Mutating a minibinder against dTDP-4-dehydrorhamnose 3,5-epimerase

The target was dTDP-4-dehydrorhamnose 3,5-epimerase from a Planctomycetota bacterium.

Target sequence: MRFVGTGLQGAWIIETESHEDTRGSFARTFCAREFRERRLESRMVQSSISRNQLRHTLRGLHWQAGAAGEAKLIHCVRGEILDVLVDLRRGSPTFGRHEKVVLSEDNQRMVYVPRGFAHGFLTLRDDTWVSYQMTNHYAPQSARGLKWNDPHLIIAWPVDQPRVSDQDANWPDFEPAAITAEMP

Starting binder sequence: MTKEELKQAVKNLDAEIERLLVVEKKLNKKAEKLKSSGASQEEIEQVEQEISIVEDAAFDAIPAMTRVELLL

Here is the predicted structure of the unmutated complex.
């Protein structure tokens, strides 16, 4: 796999290497050895898939606090998403900054989301499927979020009124002191 | 803990991770040689067990280092 740095240290764009024959193609989408060589967390303990019927569906921005903290591998297996990462690491020079990455079934891209980040996405096509691999179990008591349209983060979404759940619409605004107190 | 103590802990964990990755690489090369040379199943299984132990140590050390970094 090819690892491409982002503007947020420790967050990676991961490009698959596809091998084609007459039946179609084969590509490795995860390798624990390659992840360890880059000091990435590689013990994936839960995997999930979301199916999004309509484009402009927004999920996020999510993180888990404390001992339930996790890294994630994000793969758009069908359709297309604008994937968003927010750096919430207390001592980071990029604390409170975000990155946007287009992931699609066509572009051979995945994203590694380090521990200490919030994550979300907006679907850009109907019938979009997103695969997640996580390094920790879902912990509802530790689940946290940031509002997608937070006035301090100023994430430039390509739509004004995405389809968003009540929960995701109602996360608290970005509050650095509160977040850094809960993150460890 | 002081910021300096936390920074030293990160450096120590990073050095340990490097040592584990070097050992893992050597063990994988040994396993490849044994398989290609027709070594016994017992010899191959012993090296594969050693690889598993080293992999588990690295799996634990990397998130430990990341969690210490979050305290900085």
């Amino acid at each position: 796999m090819r690892f491409v740095g982002t503007g947020l240290q420790g967050a990676w764009i991961i490009e698959t290497e596809s091998h084609e024959d007459t039946r179609g193609s084969f590509a490795r989408t995860f390798c624990a050895r390659e992840f360890r060589e880059r000091r990435l967390e590689s013990r994936m303990v839960q995997s999930s898939i979301s199916r999004n019927q309509l484009r402009h569906t927004l999920r996020g921005l999510h993180w888990q606090a404390g001992a339930a903290g996790e890294a994630k591998l994000i793969h758009c297996v069908r359709g297309e998403i604008l994937d968003v990462l927010v750096d919430l690491r207390r001592g980071s020079p990029t604390f409170g900054r975000h990155e946007k990455v287009v992931l699609s079934e066509d572009n051979q891209r995945m994203v590694y989301v380090p521990r200490g980040f919030a994550h979300g996405f907006l679907t850009l096509r109907d019938d979009t499927w997103v695969s997640y691999q996580m390094t920790n179990h879902y912990a509802p008591q530790s689940a946290r979020g940031l509002k997608w349209n937070d006035p301090h983060l100023i994430i430039a979404w390509p739509v004004d009124q995405p389809r968003v759940s009540d929960q995701d619409a109602n996360w608290p605004d970005f509050e650095p002191a509160a977040i850094t107190a809960e993150m460890p | 803990m002081t910021k300096e103590e936390l920074k030293q802990a990160v450096k120590n964990l990073d050095a340990e991770i490097e040592r584990l990755l070097v050992v893992e690489k050597k063990l994988n090369k040994k396993a490849e040689k044994l398989k290609s040379s027709g070594a016994s199943q017992e010899e191959i299984e012993q090296v594969e067990q050693e690889i598993s132990i080293v992999e588990d140590a690295a799996f634990d050390a990397i998130p430990a280092m990341t969690r210490v970094e979050l305290l900085l």

All structures and effects described here were computed, and none has been confirmed by experiment.

The first step was F59W, in the binder's second helix, where the phenylalanine lay against target residues A32, R36, S42 and R43. Predicted affinity was lower than for the starting design, which remained the running best. The mutant could not be placed reliably on the target, so there were no new contacts to read, but the larger indole may have needed more room than the site offered.

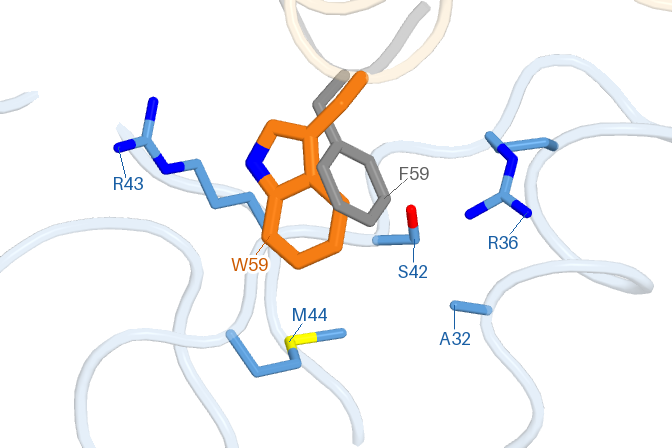
F59W beside target A32, R36, S42 and R43, with the old side chain in gray, the new one in orange and the target's residues in blue. In every panel, a dashed line is a polar contact in that particular model; only those that persist from model to model count as bonds in the text.

I17D, in the binder's first helix, replaced an isoleucine that rested against target R39. Predicted affinity decreased, and the binding mode became uncertain. An aspartate near an arginine looks attractive, but binder D14 and E18 already paired with R39, and a further acid probably could not make up for the lost nonpolar contact.

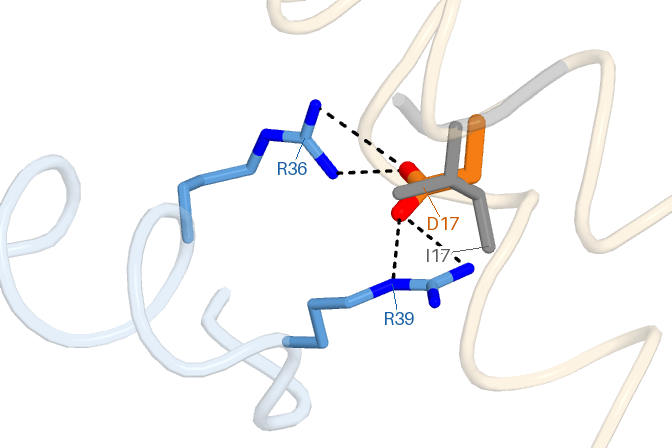
I17D with target R36 and R39.

One turn earlier in that helix, D14Q altered an aspartate that formed a salt bridge with target R39. This was expected to reduce affinity and was not kept. No dependable arrangement of the complex emerged. Glutamine can hydrogen bond to arginine but has no charge, which suggests that the ion pair mattered.

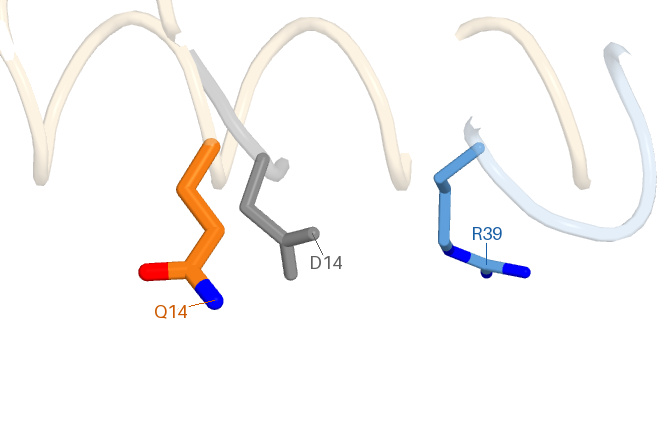
D14Q with target R39.

I62L changed a second-helix isoleucine nestled among target R36, R39, L40 and E41. Predicted affinity fell, and the binder's position was left in doubt. Leucine is the same size and similarly hydrophobic but branches one carbon farther out, so the site may be sensitive to shape.

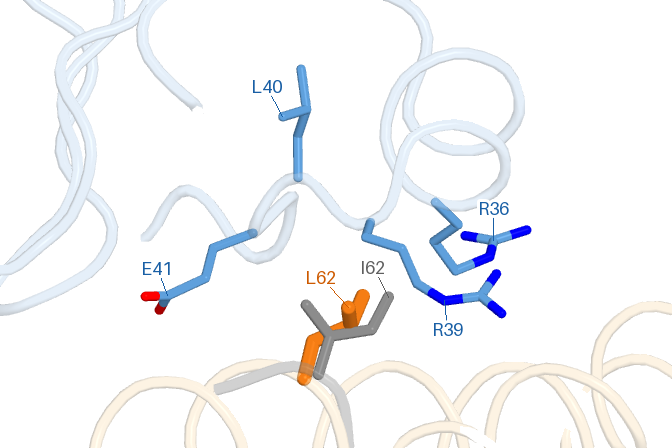
I62L among target R36, R39, L40 and E41.

Next came D56N, at a second-helix aspartate that only grazed target R43. Predicted affinity was essentially unchanged, and the starting design stayed the running best. The asparagine was just as marginal a partner for R43, so the charge here seemed to count for little. A backbone hydrogen bond appeared between binder L71 and target R90, without evident benefit.

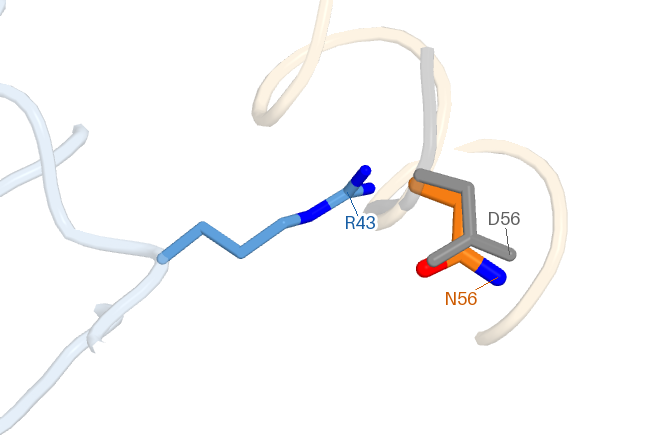
D56N with target R43.

E24N, in the first helix, replaced a glutamate that was salt-bridged to target R36. The mutant had lower predicted affinity and no well-defined position on the target. Asparagine is both shorter and neutral, and either difference could have cost it the hold on R36.

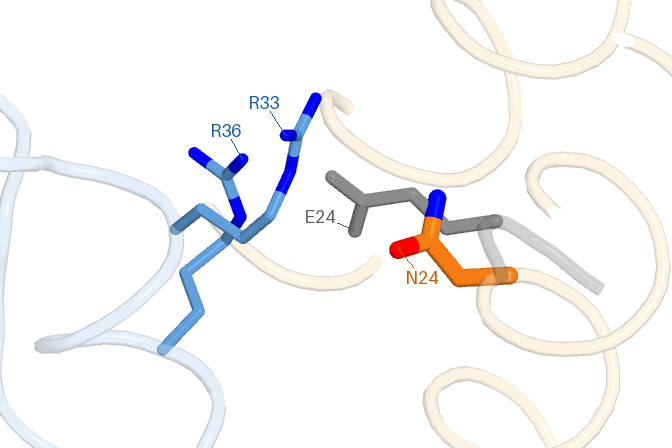
E24N with target R33 and R36.

E24A cut the same partner of target R36 back to a methyl group. Predicted affinity decreased here too, again without a trustworthy complex. Since neither a polar amide nor a helix-friendly alanine could stand in, the likely requirement was a carboxylate that reached the arginine.

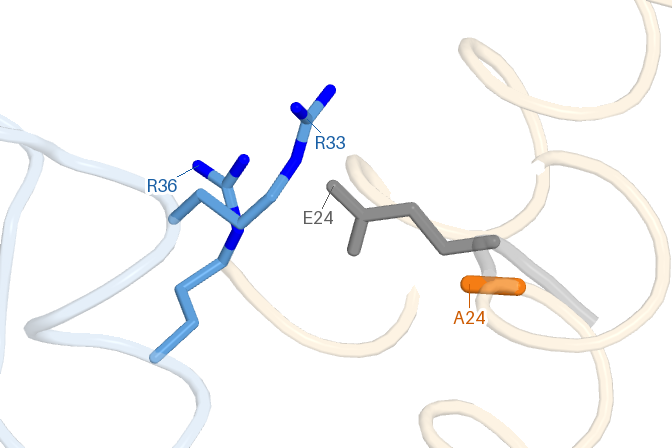
E24A with target R33 and R36.

Near the end of the second helix, L70F replaced a leucine in contact with target R89, R115 and M183. Predicted affinity was far lower, and the mutation was discarded. The modelled placement was too uncertain to show why, though a broad, rigid ring may have fitted poorly in the space that the leucine occupied.

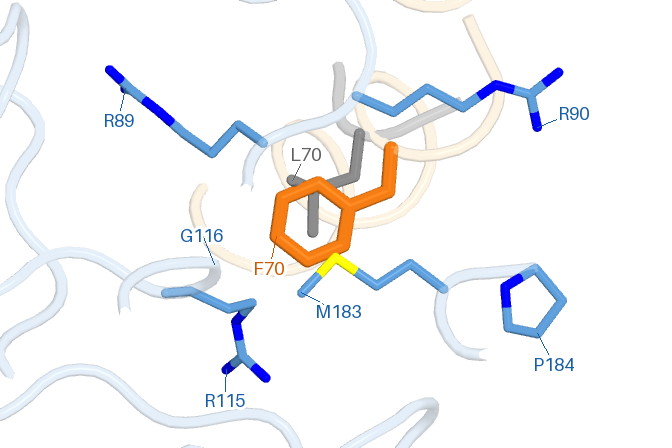
L70F with target R89, R115, M183 and their neighbors.

I62T returned to the isoleucine lying against target R36, R39, L40 and E41. It was expected to reduce affinity, and it gave no reliable binding geometry. Threonine keeps the beta branch but is smaller and polar. Taken with the leucine result, this suggested that the site needed both the shape and the nonpolar bulk of isoleucine.

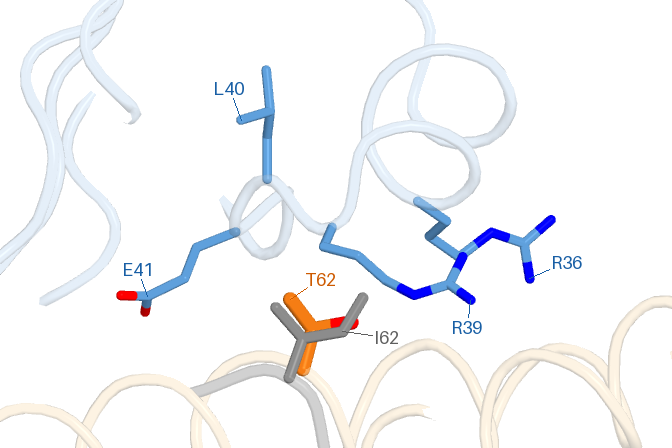
I62T among target R36, R39, L40 and E41.

F59S removed the ring that sat against target A32, R36, S42 and R43. Predicted affinity increased greatly, and this design became the running best. The serine touched only R43, while binder D56 gained a backbone hydrogen bond to that same arginine. With tryptophan unfavorable and serine favorable, the simplest inference was that a bulky side chain here kept the helix from settling against the target, however many residues it touched.

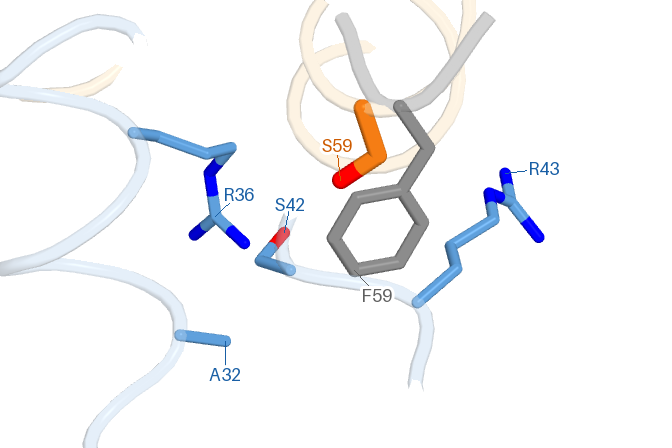
F59S with target A32, R36, S42 and R43.

On the F59S background, T66E changed a second-helix threonine that leaned on target R115. Predicted affinity dropped sharply, so the threonine stayed. The glutamate still contacted R115, but it formed no salt bridge and lay close to the like charge of target E41. Binder S59 traded its R43 contact for a hydrogen bond to target S42, and the D56 backbone bond to R43 disappeared. Repulsion from E41 may have nudged the helix out of place.

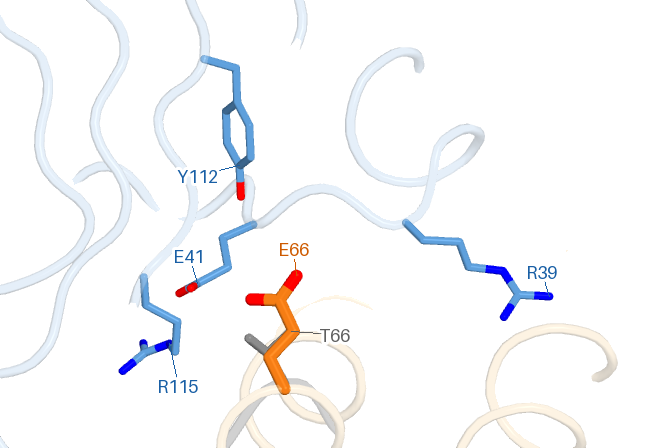
T66E with target R39, E41 and R115.

L21R replaced a first-helix leucine that lay against target R36. Predicted affinity was much lower than for the running best. The new arginine made a salt bridge with target E37, but it also approached target R39, and binder S59 lost touch with R43. The ion pair apparently did not repay the loss of nonpolar packing and the arrival of a positive charge among the target's arginines.

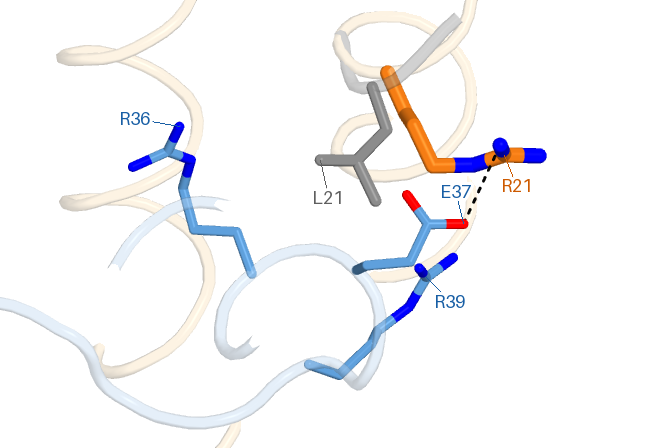
L21R with target R36, E37 and R39.

P63A replaced a proline within the second helix that contacted target E41. This was expected to enhance affinity, and F59S/P63A became the running best. The alanine hardly reached E41, but binder T66 left target R115 and hydrogen bonded to E41, while binder L71 and L72 gained backbone hydrogen bonds to target R90. The contact between S59 and R43 was lost. Proline lacks the amide hydrogen that a regular helix needs, so removing it plausibly let the end of the helix lie more favorably.

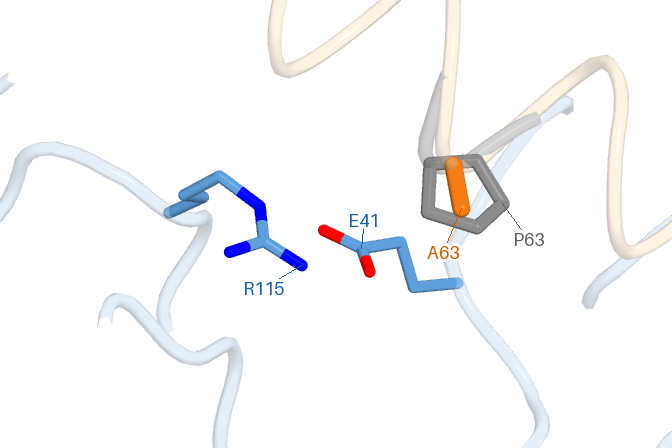
P63A with target E41 and R115.

S52A altered a second-helix serine that had no persistent contact with the target. Predicted affinity stayed about level, and the mutation was not carried forward. The alanine made no lasting contact either, consistent with a position outside the interface.

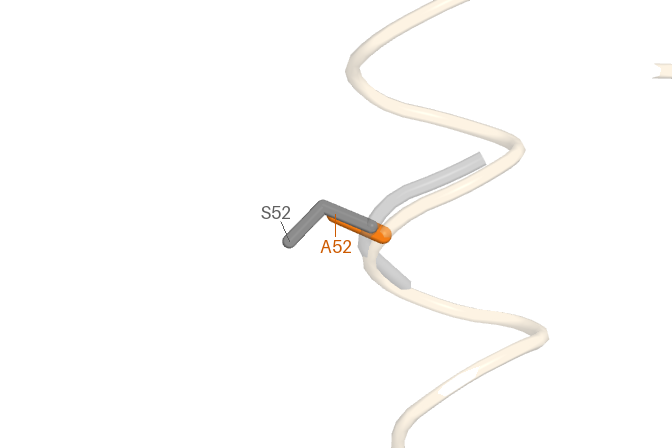
S52A, with no target residue near enough to be drawn.

T66R, made on F59S/P63A, replaced the threonine now hydrogen bonded to target E41. Predicted affinity was higher, making this the running best. The arginine lay against E41 and donated a hydrogen bond to the backbone of target R39. Its length probably brought that backbone within reach, and a positive charge should suit the neighborhood of E41 even without a salt bridge. That reading also fitted the earlier result with glutamate, although the backgrounds differed.

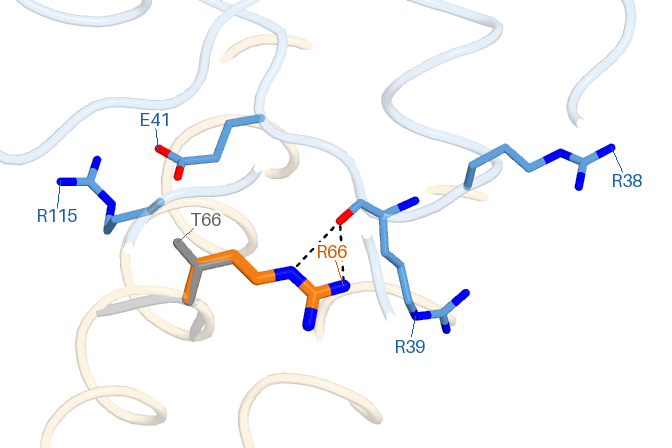
T66R with target R38, R39, E41 and R115.

The best design overall was F59S/P63A/T66R, with a confidently modelled interface and far higher predicted affinity than the starting binder.

Final binder sequence: MTKEELKQAVKNLDAEIERLLVVEKKLNKKAEKLKSSGASQEEIEQVEQEISIVEDAASDAIAAMRRVELLL

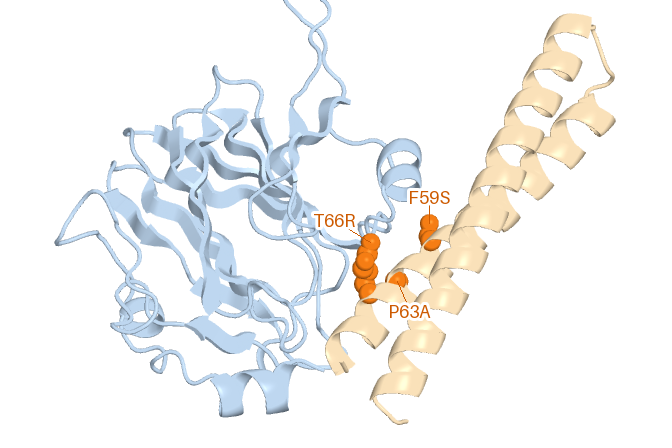
The final complex, with the target in pale blue, the binder in pale orange and the side chains that differ from the start as orange spheres.

For this arginine-rich surface, the predictions favor a binder that combines well-placed acids with closely fitting aliphatic side chains. In the final model, binder D14 and E18 paired with target R39, E24 and E55 with R36, and D60 with R43. Of these, only D14 and E24 were mutated, and both seemed to need their charge. The nonpolar contacts to keep are binder I17 against target R39, L21 against R36, I62 against R36, R39, L40 and E41, and L70 against R89, R115 and M183.

Along the binder's second helix, the predictions favor a small residue such as serine at 59, alanine over proline at 63, and a long, positive hydrogen bond donor at 66, beside target E41. Positions 52 and 56 tolerated the mild changes tried. They argue against aromatic rings at 59 and 70, reshaping the isoleucine at 62, an acid at 66, and exchanging the nonpolar residues at 17 or 21 for charged ones, even where an opposite charge lies nearby.